Student: Which surface does this minibinder cover on the MazG nucleotide pyrophosphohydrolase domain-containing protein from Muribaculaceae?

Target: MENKDKPLSTEIPQMSDKEFEDTIRLAIKTYGKEAQTQMLFEEMSELQNALCKLARNRGTADQVCEEIADVMIMCLQMAHIYGTKRIEQWANRKMIRLKDRLNHDSQTKA

Starting binder: SEAQDLFMDMLKPMLSPEELKKVDKYFDDLAKNLEKRMRAEGIDPNKPAGKKMQEDFGMLLVYLFMFAIYILNRRQQRQQQQ

Predicted complex (target, then binder):
């Protein structure tokens, strides 16, 4: 159950970039691509539930933050599985498209 | 929705046609599950507040995925420093 009486440490544990990458790889190796993809959608469903409860004052923002962290961890695994180079290419395309849209909006404003 | 379209545009070059079909199904199931969860909490998904909540959740998922990708890319670039 929850551990509500613990004092927080004065230092937040930090993970090195190498340890971060190694942990992602180990999780994917341990459970497999397909299981981790499905787990992403399970965590998204839990985030949905937490948001619905918060909207009805039956949950907390901290509970939503916890589910957000779970979803983020699974998204990191998906990015590793499907490739970060393709993500960079997409990020560049989206940023170029955004720049062009902003330029168009500026020109049509006059 | 615009959020769903943005997310699928981002994933399309990263996934095979078979994988895209599975992901599309997963998103459909998420949308249905959100409506079920909203109704269980007494939130009408067809009223303006419920429709906004559905749209906001979709955009939240897109932003979380994009941010996770950004974080992973930043950390990998630091590891590759010579």
């Amino acid at each position: 159950m929850e551990n509500k009486d613990k004092p927080l440490s004065t230092e937040i544990p930090q993970m090195s970039d190498k340890e971060f990458e190694d942990t992602i790889r180990l999780a994917i190796k341990t459970y497999g691509k397909e299981a981790q993809t499905q787990m992403l959608f399970e965590e998204m469903s839990e985030l949905q539930n937490a948001l619905c409860k918060l909207a009805r004052n039956r949950g907390t923002a901290d509970q939503v933050c916890e589910e957000i962290a779970d979803v983020m961890i699974m998204c990191l695994q998906m990015a590793h599985i499907y490739g970060t180079k393709r993500i960079e290419q997409w990020a560049n395309r989206k940023m170029i498209r955004l720049k062009d849209r902003l330029n168009h909006d500026s020109q049509t404003k006059a | 929705s615009e959020a769903q379209d943005l997310f699928m545009d981002m994933l399309k070059p990263m996934l095979s046609p078979e994988e895209l079909k599975k992901v599309d199904k997963y998103f459909d199931d998420l949308a249905k599950n959100l409506e079920k969860r909203m109704r269980a909490e007494g939130i009408d998904p067809n009223k303006p507040a419920g429709k906004k909540m559905q749209e906001d959740f979709g955009m939240l998922l897109v932003y979380l995925f994009m941010f996770a990708i950004y974080i992973l890319n930043r950390r990998q670039q630091r590891q590759q420093q010579q």

Tutor: A mostly helical face, with a hydrophobic stretch including target Phe41, Met44, Met72 and Leu76, bordered by charged residues such as Asp17 and Arg56. All structures and outcomes here are predictions from a modeled interface, not measurements.

Student: First comes p.Leu34Met/p.Met38Gln in the binder's second helix, where Leu34 touches target Gln48 and Met38 touches target Cys52. How does it fare?

Tutor: It scores above the start and becomes the running best. Met34 still meets Gln48, while Gln38 only grazes Cys52. The contacts explain neither the gain nor which change supplies it.

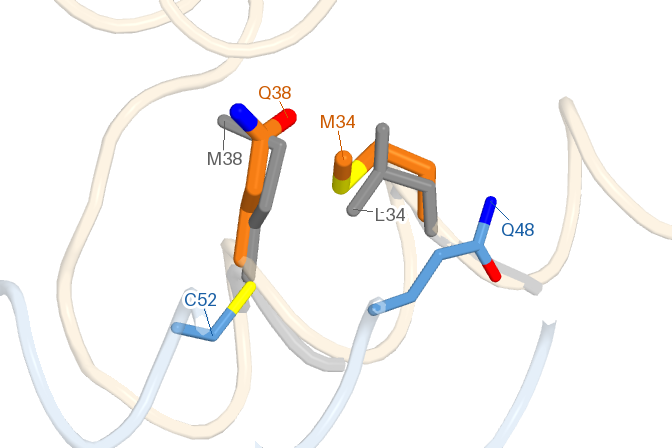
The changes p.Leu34Met/p.Met38Gln beside target Gln48 and Cys52, with old side chains gray, new ones orange and target residues blue. The close-ups each come from a single predicted structure, whose polar contacts are dashed; a bond that most other predictions lack is treated as absent in the text.

Student: What about p.Ala49Glu? This third-helix alanine has no stable partner on the target.

Tutor: The change is computed to be favorable and joins the running best. Glu49 forms a salt bridge with target Arg56, which also gains a backbone hydrogen bond from binder Gly42. Complementary charge probably helps.

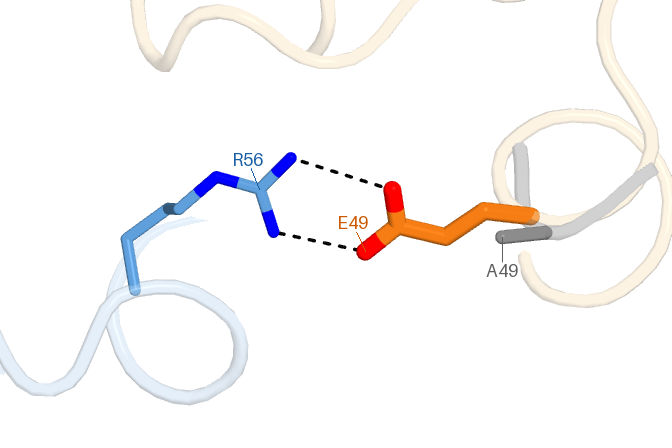
The change p.Ala49Glu beside target Arg56.

Student: In p.Phe57Arg/p.Ile71Phe, binder Phe57 starts against target Met44, Leu47, Gln48 and Leu51, and Ile71 against target Phe20 and Leu76.

Tutor: That mutant scores far below the running best, with no reliable placement on the target. Burying arginine in a greasy patch is plausibly costly, but the bulkier Phe71 could contribute too.

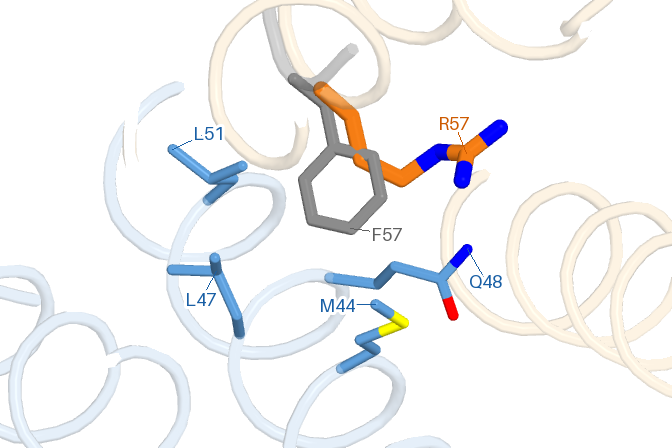
The change p.Phe57Arg beside target Met44, Leu47, Gln48 and Leu51.

Student: And p.Glu19Tyr, replacing a second-helix glutamate that pairs with target Lys33?

Tutor: It scores about level, so Glu19 stays. Tyrosine lies against target Glu34 and hydrogen-bonds to its backbone, perhaps offsetting the lost salt bridge.

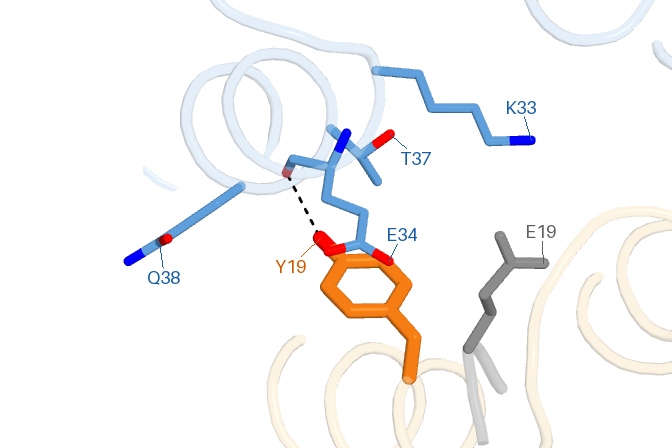
The change p.Glu19Tyr beside target Lys33, Glu34, Thr37 and Gln38.

Student: Binder Ala68, in the third helix, rests on target Cys75 and Leu76. What does p.Ala68Ile do?

Tutor: It is computed to be unfavorable. Isoleucine touches target Met72 and Leu76, but binder Ile71 loses its packing and Leu72 leaves target Ala79. The larger, branched side chain probably props the helices apart.

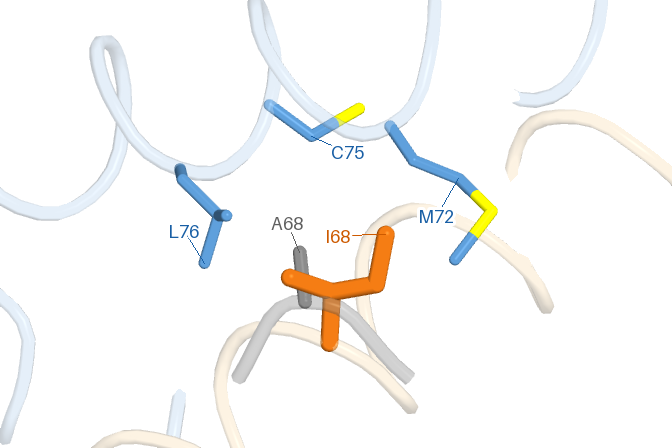
The change p.Ala68Ile beside target Met72, Cys75 and Leu76.

Student: Next is p.Ile43Asn/p.Arg78Tyr. The binder's loop residue Ile43 contacts target Cys52 and Arg56, while Arg78 pairs with target Asp17.

Tutor: This scores far below the running best, and its binding position is uncertain. Removing a hydrophobic contact, a charge pair or both could be responsible.

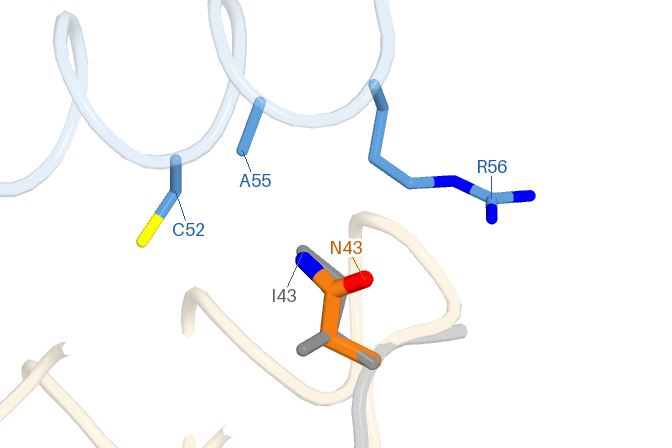
The change p.Ile43Asn beside target Cys52, Ala55 and Arg56.

Student: How about p.Asn73Lys/p.Gln79Lys? Binder Asn73 brushes target Thr84 and Glu88, and Gln79 touches target Asp17 and hydrogen-bonds to its backbone.

Tutor: The prediction hardly moves, and neither change is kept. Lys73 gains a salt bridge with Glu88, while Lys79 keeps contact with Asp17 but lacks the hydrogen bond. These effects may cancel.

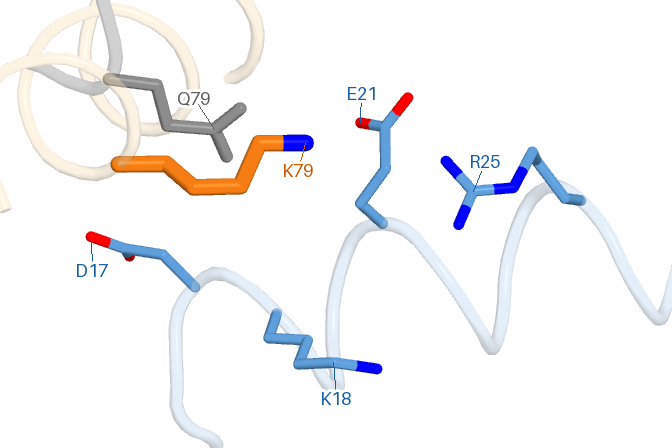
The change p.Gln79Lys beside target Asp17, Lys18, Glu21 and Arg25.

Student: In the binder's first helix, Met14 lies on target Tyr82 and Ile87. What happens with p.Met14Phe?

Tutor: It is computed to be roughly neutral, so methionine remains. The ring keeps Tyr82 and trades Ile87 for target Arg86, suggesting room for either hydrophobic shape.

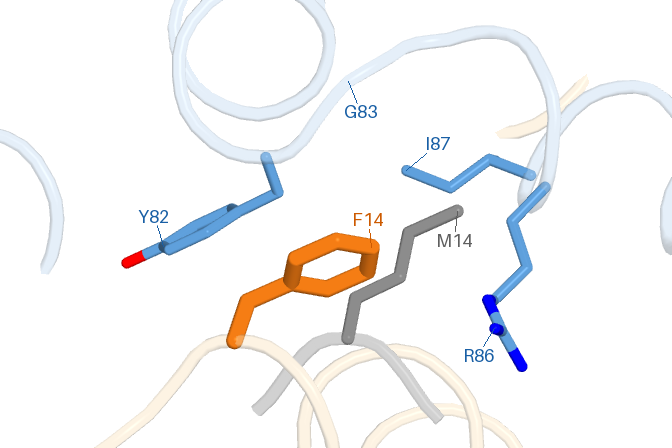
The change p.Met14Phe beside target Tyr82, Gly83, Arg86 and Ile87.

Student: Consider p.Leu30Met/p.Leu72Val. Binder Leu30 nestles among target Phe41, Met44, Ser45 and Gln48, and Leu72 among target Leu76, Ala79, His80 and Thr84.

Tutor: The pair is computed to be strongly unfavorable. Met30 packs only against Met44, though the backbone hydrogen bond to Gln48 survives. Val72 retains its partners. Poorer fit at position 30 is a plausible cause, but valine cannot be cleared.

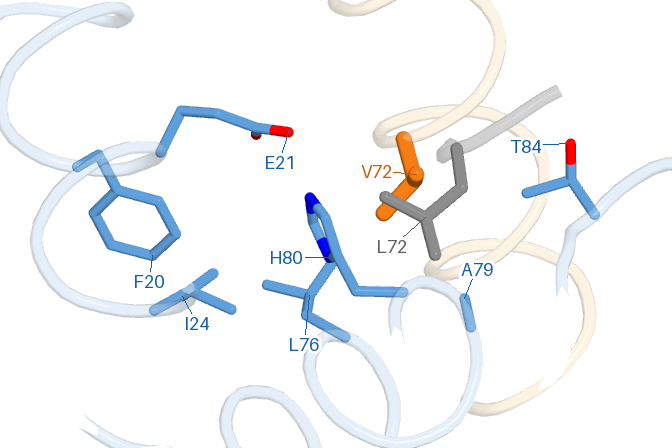
The change p.Leu72Val beside target Phe20, Glu21, Ile24, Leu76, Ala79, His80 and Thr84.

Student: What of p.Val23Pro, where the second-helix valine touches target Phe41?

Tutor: It scores about the same and is not adopted. Proline has no lasting target contact and often strains helices, but binder Leu11 now reaches Phe41, which may compensate.

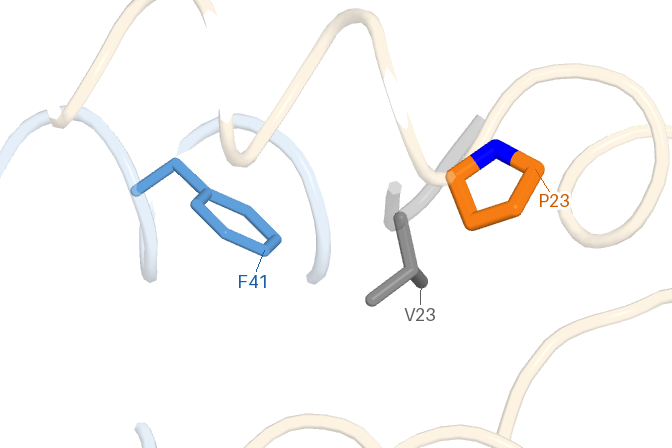
The change p.Val23Pro beside target Phe41.

Student: Binder Arg37 lies along target Asn49 and Cys52, hydrogen-bonding to Asn49. Does p.Arg37Lys matter?

Tutor: The two score about equally, and arginine stays. Lysine keeps both packing contacts without the hydrogen bond, so a long side chain may be enough here.

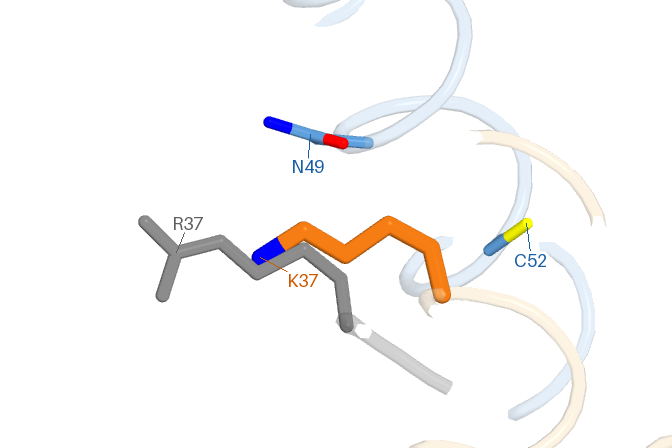
The change p.Arg37Lys beside target Asn49 and Cys52.

Student: Then there is p.Met14Phe/p.Leu30Val, with binder Met14 again on target Tyr82 and Ile87, and Leu30 on target Phe41, Met44, Ser45 and Gln48.

Tutor: This mutant scores below the running best. Phe14 sits as it did when roughly neutral alone, which points to Val30. Valine no longer packs against Ser45 or Gln48, so both substitutes at position 30 seem to fill the site less well than leucine.

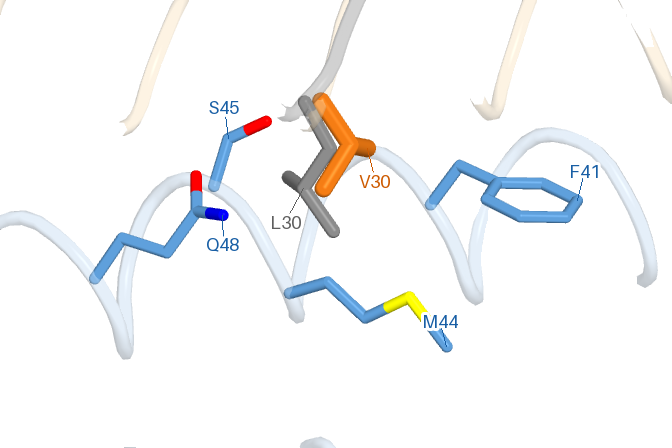
The change p.Leu30Val beside target Phe41, Met44, Ser45 and Gln48.

Student: And p.Ile69Val? This third-helix isoleucine contacts target Ile87.

Tutor: It scores above the running best and is carried forward. Though smaller, valine touches target Thr84 and Glu88 as well as Ile87, and binder Met66 reaches target Ala91. Trimming one carbon may let the helix settle closer.

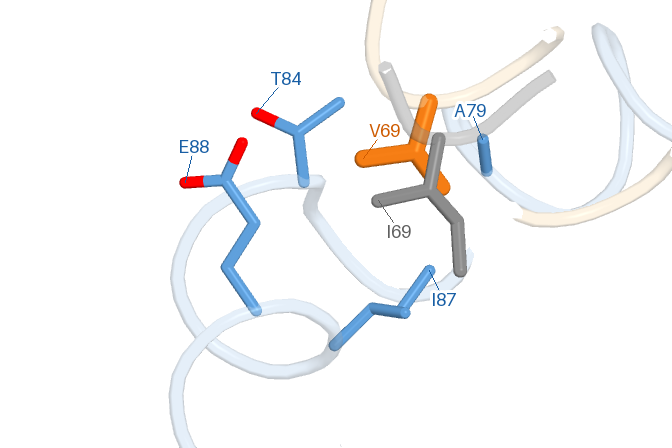
The change p.Ile69Val beside target Ala79, Thr84, Ile87 and Glu88.

Student: In p.Gly42Ile/p.Asn73Phe, the loop glycine has a backbone hydrogen bond to target Arg56. Binder Asn73 now touches target Thr84 and hydrogen-bonds to target Glu88.

Tutor: The prediction falls far below the running best, with no dependable bound arrangement. The loop may need glycine's flexibility, or phenylalanine may suit the polar site poorly, and the two cannot be separated.

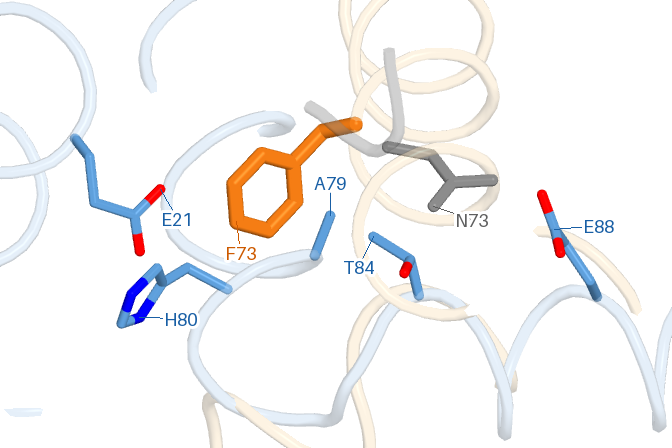
The change p.Asn73Phe, overlaid on the earlier design's pose, beside target Glu21, Ala79, His80, Thr84 and Glu88.

Student: What about p.Met10His/p.Glu41Met? Binder Met10 skims target Ala91. Glu41 touches target Cys52 and Lys53, makes a backbone hydrogen bond with target Arg56 and pairs with target Arg58.

Tutor: Together they are computed to be unfavorable. Met41 keeps those neighbors but cannot form the salt bridge, a possible cause. However, His10 only grazes target Arg86 and several first-helix contacts disappear, so either change could matter.

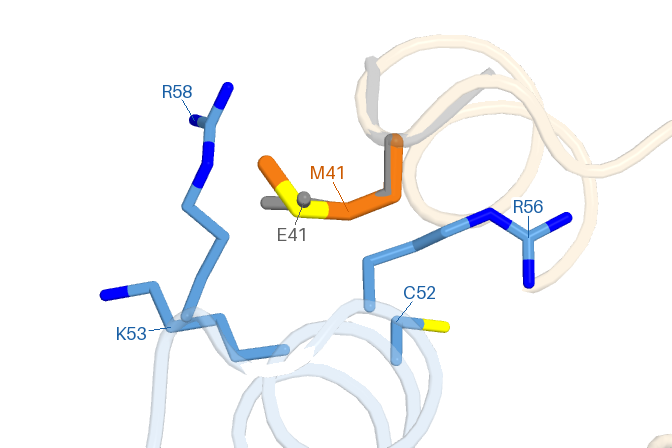
The change p.Glu41Met beside target Cys52, Lys53, Arg56 and Arg58.

Student: And p.Asn33Tyr/p.Met34Ile? Binder Asn33 hydrogen-bonds to target Gln48 and Asn49, and Met34 rests on Gln48.

Tutor: It scores below the running best. Tyr33 lies on target Ser45 without either hydrogen bond, and Ile34 still touches Gln48, but binder Leu30 loses its hold there. Disturbing this polar patch probably hurts, though neither change is isolated.

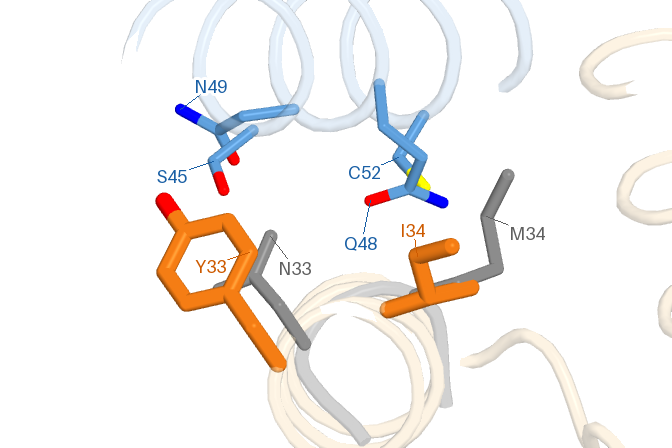
The changes p.Asn33Tyr/p.Met34Ile beside target Ser45, Gln48, Asn49 and Cys52.

Student: Which design is best overall?

Tutor: The one carrying p.Leu34Met/p.Met38Gln/p.Ala49Glu/p.Ile69Val. It scores far above the start, with a confidently predicted interface.

Final binder: SEAQDLFMDMLKPMLSPEELKKVDKYFDDLAKNMEKRQRAEGIDPNKPEGKKMQEDFGMLLVYLFMFAVYILNRRQQRQQQQ

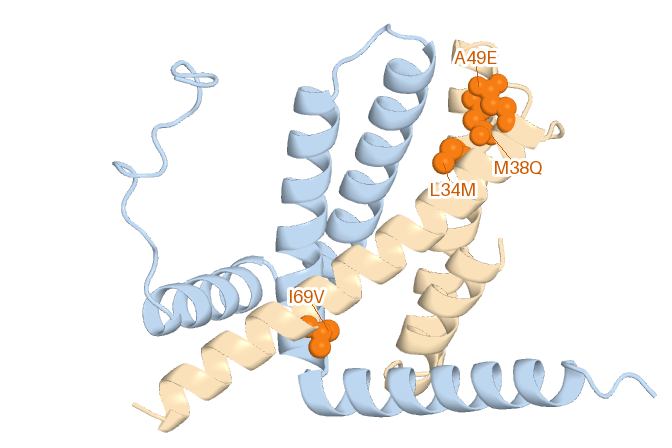
The final complex, with the target pale blue, the binder pale orange and side chains that differ from the start as orange spheres.

Student: So what does this target want from a binder?

Tutor: The predictions favor closely fitted hydrophobic side chains: binder Leu30 and Phe57 around target Met44 and Gln48, small Ala68 against target Cys75 and Leu76, and Val69 against target Ile87. At the edge, they favor acidic Glu49 facing target Arg56. Binder positions 14, 19, 23 and 37 tolerate the substitutes tried.

Paired changes suggest, less firmly, keeping Glu41 and Arg78 for their salt bridges, Asn33 for its hydrogen bonds, Gly42 and Ile43 in the loop, and Ile71, Leu72 and a polar residue 73 in the third helix. The predictions argue against extra bulk at 68, a shorter side chain at 30 and, tentatively, a charge at 57.